The target, a bacterial YafQ family toxin from a type II toxin-antitoxin system: MYKIKILKGYKKQYKKLSVDNQMLVDNIVQKLANNERLEEKYQDHKLKGEYKDFRECHIKPDLLLVYQKQENLLILTCVSVGSHSDLFG

The starting binder, a 120-residue nanobody: QWQLVESGGGLVQAGGSLRLSCTASGFTLSDYHVAWYRQTAGNEREWVAFIRKDGSAYYAKSVKGRFTISRDNAKNTVYLQMNSLKPEDTAVYYCATFRFRGDTIDLFHWGQGTPVTVSS

Computed backbone of the complex, before any changes:
């Protein structure tokens, strides 16, 4: 199981989510920390450009999780969570 | 050392009731938010009920009004009282804990779960 770290601002973004969305995010973070493969509907993929070291998945069409996995350290870092406009806006 | 144990599941007729227990050992459950999830074969786990450290309770729409989540900090246990059970409530039920701790998340995984079967 990966150790779960968060970047500055993630906690505030998480707290803005509805309880329903928080529970969905928690489930996905748990899957990622257990190195479970996400279903194709979550469109898990590497980001490009300035975010090329990070991955993104679509928990819902407008609920995104940006994260990084460091396999050699077994660290999962939750970078940001929210709508596309909140994250890239 | 640190574990969660779910219990209380079984076979019950539709309209009946069960009380599930989630007991922690090795850590103090009152420091954590606690959620119940359920899973049927071939499907993703879905959240059912959530109780914060302060006792605030939240429910998925499919169970609201029928299920009640509560905590007994003296017994280091969280309960899920399930009333008016329906066949679609048939699943394996799991509990999980969550809290932020500085720049990390403390998350204790569900155990093996406790199966619930609701017969028509």
């Amino acid at each position: 199981m990966y150790k779960i770290k968060i970047l500055k601002g993630y906690k505030k973004q998480y707290k803005k989510l509805s309880v329903d969305n928080q529970m969905l995010v928690d489930n996905i973070v748990q899957k990622l920390a257990n190195n479970e493969r996400l279903e194709e509907k979550y469109q898990d993929h590497k980001l490009k450009g300035e975010y090329k070291d990070f991955r993104e998945c679509h928990i819902k069409p407008d609920l995104l999780l940006v994260y990084q996995k460091q396999e050699n350290l077994l660290i999962l870092t939750c970078v940001s969570v929210g709508s596309h406009s909140d994250l890239f806006g | 050392q640190w574990q969660l144990v779910e219990s209380g599941g079984g076979l019950v007729q539709a309209g009946g009731s069960l009380r599930l227990s989630c007991t922690a050992s090795g850590f103090t459950l009152s420091d954590y938010h606690v959620a119940w999830y359920r899973q049927t074969a071939g499907n993703e786990r879905e959240w059912v009920a959530f109780i914060r450290k302060d006792g605030s309770a939240y429910y998925a729409k499919s169970v609201k009004g029928r299920f009640t989540i509560s905590r007994d900090n003296a017994k280091n246990t969280v309960y899920l009282q399930m009333n008016s059970l329906k066949p679609e409530d048939t699943a394996v039920y799991y509990c999980a804990t969550f809290r932020f701790r500085g720049d990390t998340i403390d998350l204790f995984h569900w155990g093996q779960g406790t199966p619930v079967t609701v017969s028509s």

The site combines a strand with a helical surface. The binder's CDR3 loop makes backbone hydrogen bonds to target Ile4 and Ile6 in the strand, and also reaches target Tyr14, Asp26 and Gln30. CDR2 covers target Val19 and Met23, while the binder's framework supplies salt bridges nearby.

Numbering runs sequentially along each chain, without an antibody scheme. Nothing here is measured: every structure and outcome is a computed prediction.

## Round 1: positions 50 and 102

In p.Phe50Ile + p.Gly102Ala, the outgoing phenylalanine rests on target Met23 and the glycine grazes target Ile6. Predicted binding deteriorates. Ile50 still meets the methionine and Ala102 adds little, but binder Phe98 and Phe100 lose packing, suggesting a shift in CDR3.

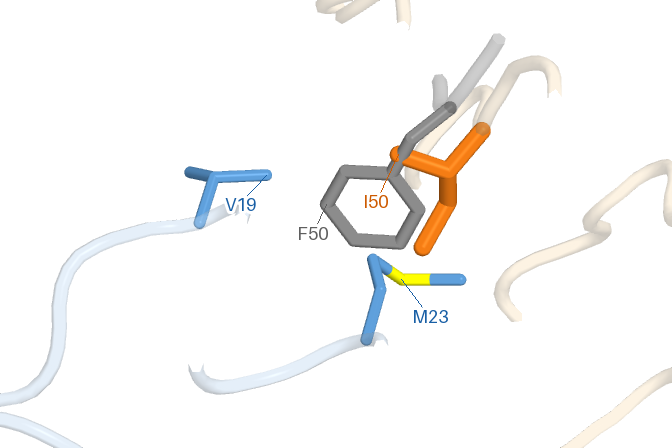
p.Phe50Ile beside target Val19 and Met23, with the old side chain gray, the new one orange and target residues blue. Here and below, any dashes link polar atoms that lie close in one sampled model; the text follows the consensus of the predictions, so the two can differ.

## Round 2: positions 50 and 105

Next, p.Phe50Leu + p.Ile105Asn changes the contact with target Met23 and replaces an isoleucine lying against target Ile4 and Ile6. Computed affinity goes down. Asn105 touches target Ile4 and Lys5, but both backbone hydrogen bonds to the strand disappear. A polar amide probably suits this greasy spot poorly.

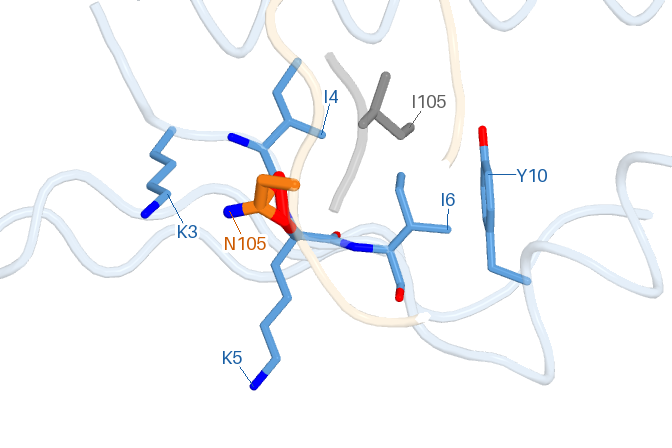
p.Ile105Asn with target Ile4, Lys5 and Ile6.

## Round 3: positions 98 and 107

Before p.Phe98Leu + p.Leu107Asp, binder Phe98 leans on target Tyr14 and Asp26, and Leu107 on target Ile4 and Gln30. In this variant, the modelled interaction weakens. Leu98 only brushes its neighbours and Asp107 has no lasting contact, so lost packing is the likely cost.

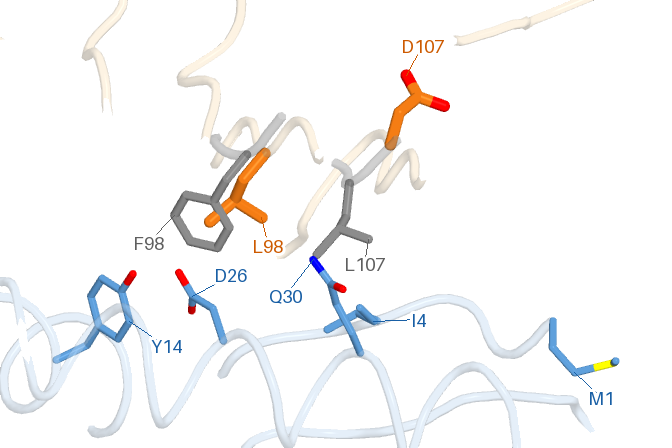
p.Phe98Leu + p.Leu107Asp among target Ile4, Tyr14, Asp26 and Gln30.

## Round 4: positions 52 and 105

With p.Arg52Phe + p.Ile105Phe, rings replace an arginine skimming target Val19 and Gln22 and the isoleucine on target Ile4 and Ile6. Predicted binding deteriorates sharply. No reliable pose emerges, so crowding beside the strand is only a guess.

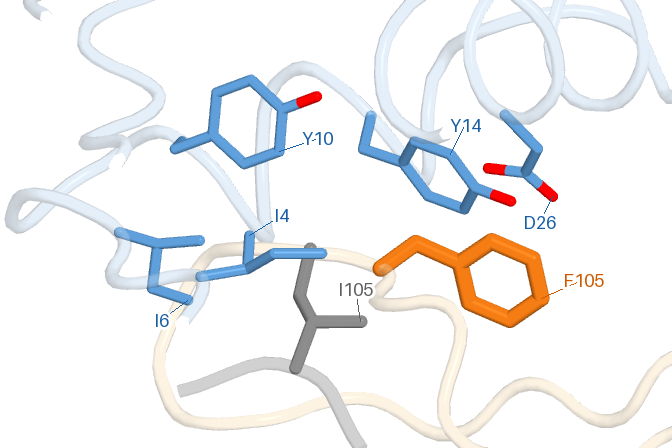
p.Ile105Phe laid onto the earlier pose, near target Ile4, Ile6 and Tyr14.

## Round 5: positions 103 and 104

The pair p.Asp103Tyr + p.Thr104Ile replaces an aspartate salt-bridged to target Lys5 and a threonine that hardly meets the strand. Expected affinity falls. Tyr103 keeps the backbone bond to target Ile6 and packs along target residues 6 to 8. That may not repay the lost salt bridge and reduced packing by binder Phe98 and Phe100.

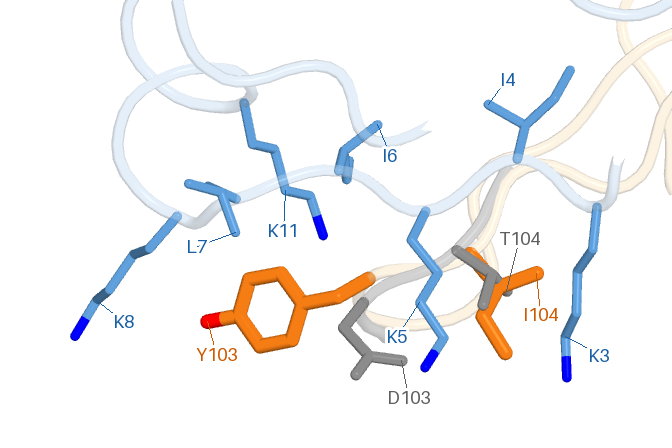
p.Asp103Tyr + p.Thr104Ile along target Lys3 through Lys8.

## Round 6: positions 58 and 107

In p.Tyr58Leu + p.Leu107Ile, the original tyrosine covers target Val19 and the leucine meets target Ile4 and Gln30. The predicted interaction is much weaker. The complex cannot be modelled with confidence, leaving no contacts to explain why.

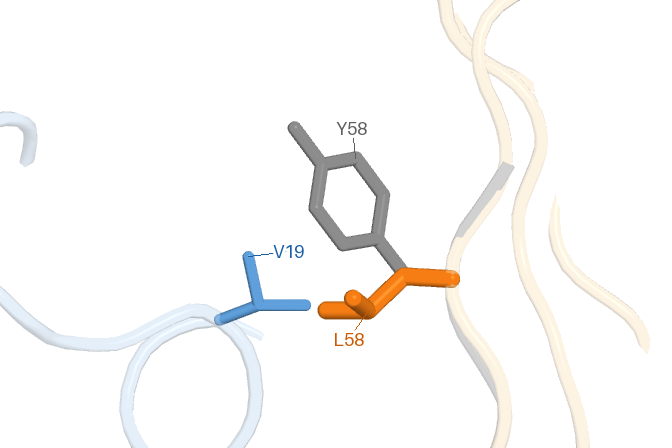
p.Tyr58Leu laid onto the earlier pose, beside target Val19.

## Round 7: positions 98 and 104

Now p.Phe98Lys + p.Thr104Met replaces the ring against target Tyr14 and Asp26, along with the threonine skimming the strand. Predicted binding improves, making this the running best.

Lys98 forms a salt bridge with target Asp26 and a hydrogen bond with target Tyr14, plausibly a better match for their polar groups than a phenyl ring. The longer Met104 lies across target Lys3, Ile4 and Lys5. Either mutation, or both, could supply the gain.

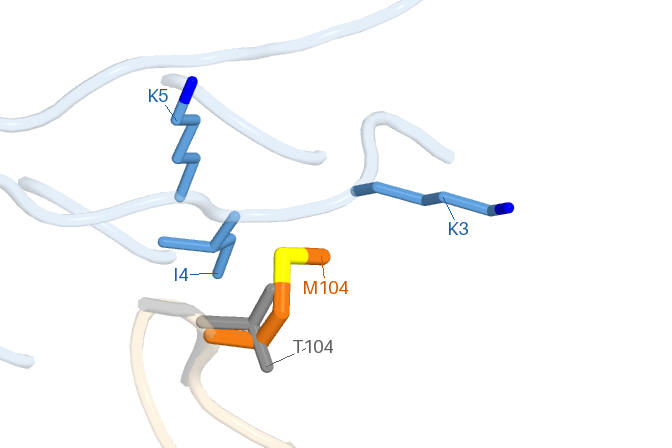
p.Thr104Met beside target Lys3, Ile4 and Lys5.

## Round 8: positions 34 and 104

The mutations p.Val34Met + p.Met104Tyr change a CDR1 valine with no stable target contact and the methionine on target residues 3 to 5. Computed affinity rises, and both are carried forward.

Tyr104 covers the same three residues, perhaps offering the lysines' hydrocarbon stems a broader surface. Met34 also stays off the target, though an indirect contribution is possible.

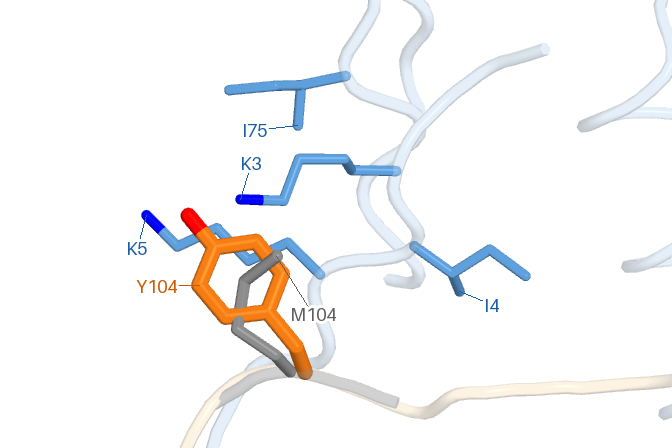
p.Met104Tyr with target Lys3, Ile4, Lys5 and Ile75.

## Round 9: positions 98 and 104

With p.Lys98Phe + p.Tyr104Thr, the starting residues replace the lysine bonded to target Tyr14 and Asp26 and the tyrosine on the strand. The modelled interaction weakens greatly, with no trustworthy pose. Only Met34 now differs from the start, so it seems unable to sustain the gains alone.

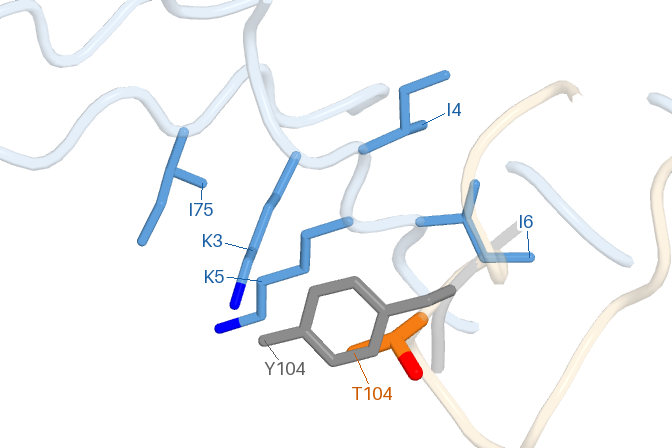
p.Tyr104Thr near target Lys3, Ile4 and Lys5.

## Round 10: positions 103 and 108

Ahead of p.Asp103Trp + p.Phe108His, the aspartate bonds to target Ile6 through its backbone and the phenylalanine grazes target Gln30. Predicted binding worsens. Trp103 keeps that bond and reaches target Lys8, while His108 meets target Asp26 and Gln30. Binder Trp110 loses its contact with that glutamine, possibly offsetting the additions.

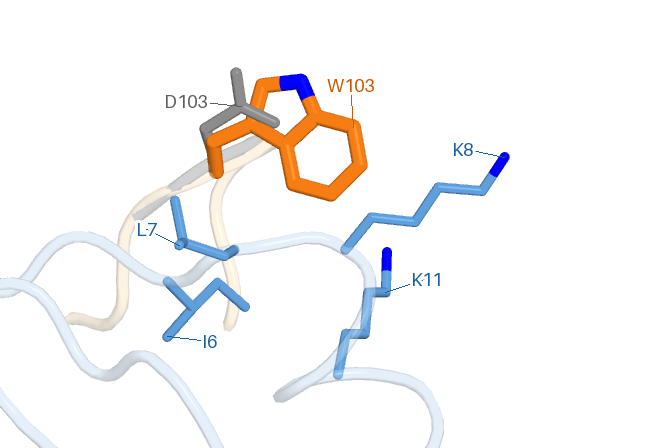
p.Asp103Trp beside target Ile6, Leu7, Lys8 and Lys11.

## Round 11: positions 50 and 108

In p.Phe50Trp + p.Phe108Met, one outgoing ring sits on target Met23 and the other brushes target Gln30. Expected affinity drops steeply. Trp50 retains its contact and Met108 gains a backbone hydrogen bond to the glutamine, so the contacts do not explain the drop.

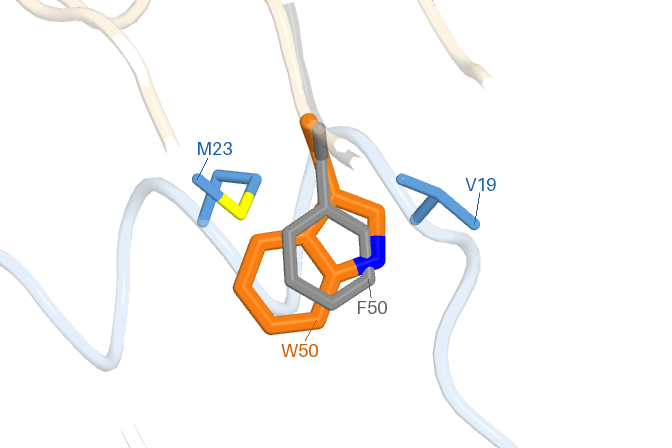
p.Phe50Trp with target Val19 and Met23.

## Round 12: positions 103 and 107

The pair p.Asp103Phe + p.Leu107Ser changes the backbone partner of target Ile6 and the leucine against target Ile4 and Gln30. The predicted interaction is far weaker. Phe103 preserves the backbone bond, but Ser107 merely skims target Met1, and binder Tyr104 slips off target Ile4. Uncovering that hydrophobic residue is a plausible cause.

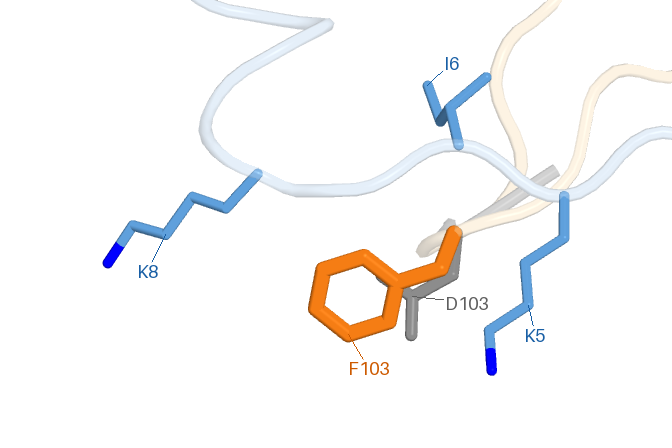
p.Asp103Phe near target Lys5, Ile6 and Lys8.

## Round 13: positions 50 and 58

Here p.Phe50Leu + p.Tyr58Trp replaces the CDR2 rings on target Met23 and Val19. Modelled binding deteriorates. Both new residues keep the same partners, so any explanation may lie in finer details of shape.

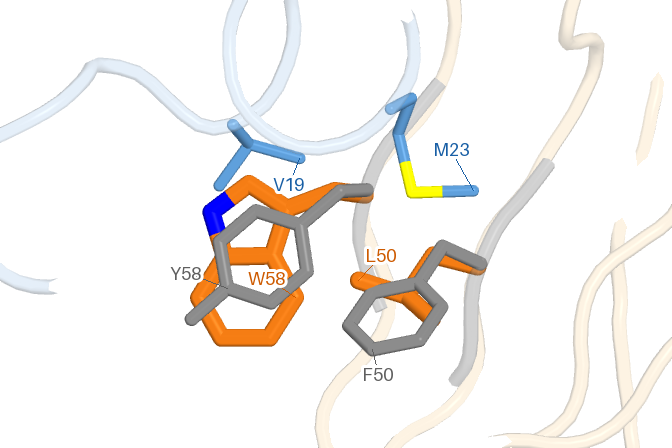
p.Phe50Leu + p.Tyr58Trp beside target Val19 and Met23.

## Round 14: positions 58 and 103

Before p.Tyr58Leu + p.Asp103Val, the tyrosine rests on target Val19 and the aspartate pairs with the backbone of target Ile6. Computed affinity plunges, and the pose is uncertain. Round 6 also included Leu58, which casts suspicion on it without isolating it.

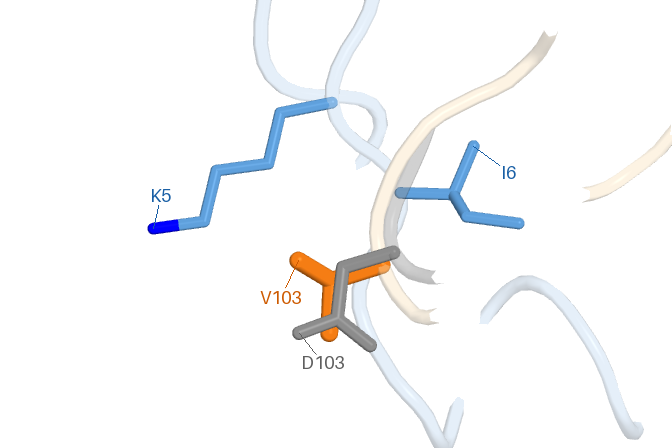
p.Asp103Val with target Lys5 and Ile6.

## Round 15: positions 105 and 108

In p.Ile105Leu + p.Phe108Asp, the isoleucine holds target Ile4 by packing and a backbone bond, while the phenylalanine scarcely reaches target Gln30. The predicted interaction strengthens, and this becomes the running best.

Leu105 keeps both interactions and Asp108 makes no persistent contact, so the gain has no obvious source. Leucine's different branching may fit better, or a negative charge may suit this lysine-rich target.

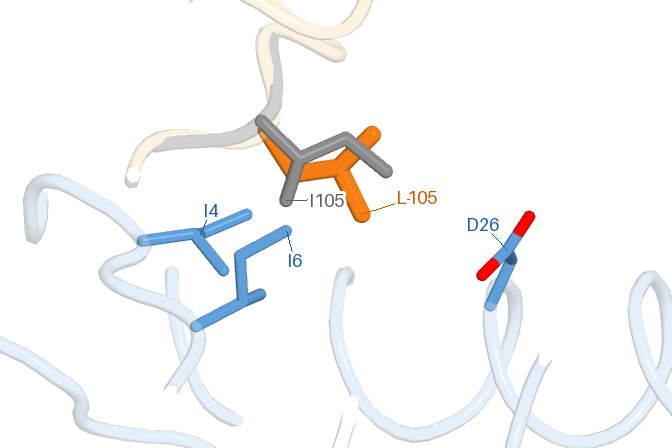
p.Ile105Leu among target Ile4, Ile6 and Asp26.

## Round 16: positions 98 and 105

Next, p.Lys98Arg + p.Leu105Tyr enlarges the lysine bonded to target Tyr14 and Asp26 and the leucine on target Ile4. Predicted binding deteriorates badly. Arg98 keeps the salt bridge but loses the bond to target Tyr14, while Tyr105 hydrogen-bonds to both of the lysine's former partners. Two bulky side chains may be competing for one space.

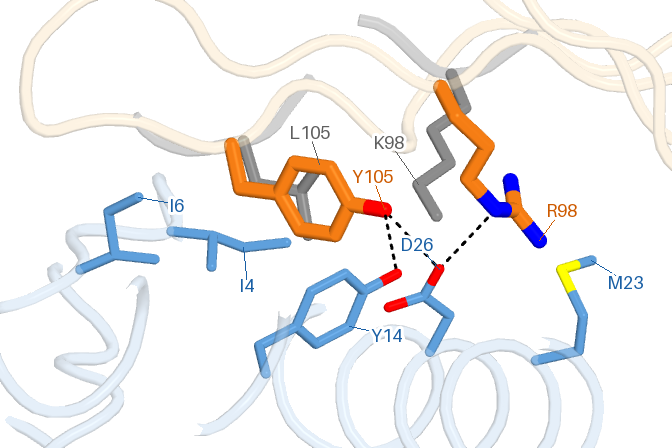
p.Lys98Arg + p.Leu105Tyr around target Ile4, Tyr14 and Asp26.

## Round 17: positions 103 and 107

With p.Asp103Trp + p.Leu107Thr, the affected contacts are the backbone bond to target Ile6 and packing against target Ile4 and Gln30. Expected affinity falls a long way, and no dependable pose results. Trp103 accompanied a smaller loss in round 10, hinting that removing Leu107 matters, although the backgrounds differ.

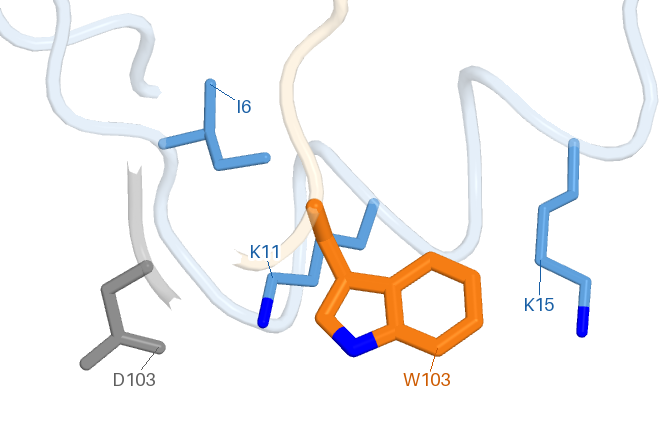
p.Asp103Trp laid onto the earlier pose, near target Ile6, Lys11 and Lys15.

## Round 18: positions 100 and 107

The pair p.Phe100Ser + p.Leu107Gln replaces the ring on target Ile6 and Tyr14 and the leucine on target Ile4 and Gln30. The modelled interaction is greatly weakened. Ser100 hardly reaches target Ile6, Gln107 bonds to the backbone of target Tyr2, and binder Arg45, Trp47 and Lys98 lose hydrogen bonds. Removing two hydrophobic anchors probably loosens the wider interface.

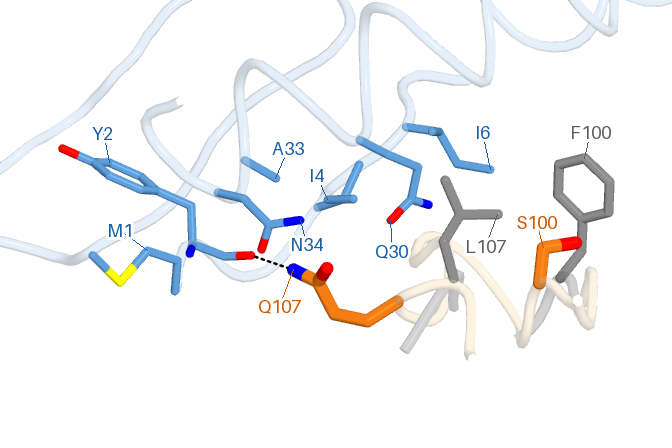
p.Phe100Ser + p.Leu107Gln with target Tyr2, Ile4, Ile6 and Gln30.

## What this target wants

The best design overall comes from round 15: QWQLVESGGGLVQAGGSLRLSCTASGFTLSDYHMAWYRQTAGNEREWVAFIRKDGSAYYAKSVKGRFTISRDNAKNTVYLQMNSLKPEDTAVYYCATKRFRGDYLDLDHWGQGTPVTVSS

It carries p.Val34Met + p.Phe98Lys + p.Thr104Tyr + p.Ile105Leu + p.Phe108Asp. Its interface is confidently modelled, and its predicted binding is far better than the start's.

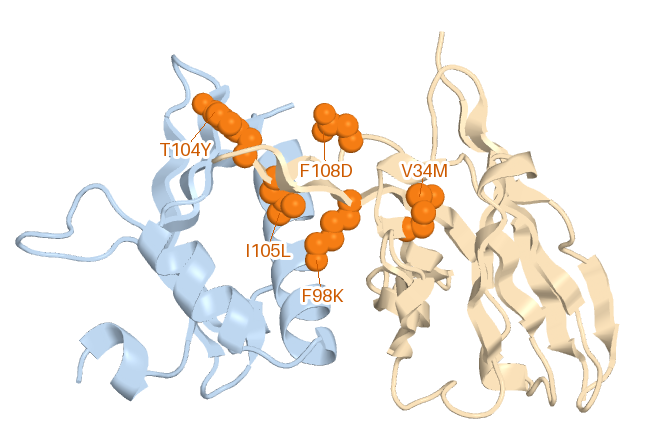
The final complex, with the target pale blue, the binder pale orange and side chains that differ from the start as orange spheres.

Along the strand, the predictions favor backbone pairing from binder positions 103 and 105, a broad side chain such as tyrosine at 104, and hydrophobic cover for target Ile4 and Ile6 from binder Phe100, Leu105 and Leu107. Facing target Tyr14 and Asp26, they favor lysine at binder position 98. Position 108 needs no direct contact.

Over the helices, they favor keeping binder Phe50 on target Met23 and binder Tyr58 on target Val19. The framework also contributes, though no round tests it: Glu44 pairs with target Lys31 and Lys41, Arg45 bonds to target Asn27, and Trp47 to target Asp20.

The predictions disfavor aromatic rings or asparagine at binder position 105, hydrophobic replacements for Asp103, and every substitution tried at 50, 58, 100 and 107. Because mutations come in pairs, these individual preferences remain inferences. Extra contacts alone are a poor guide, since several variants add them and still lose predicted affinity.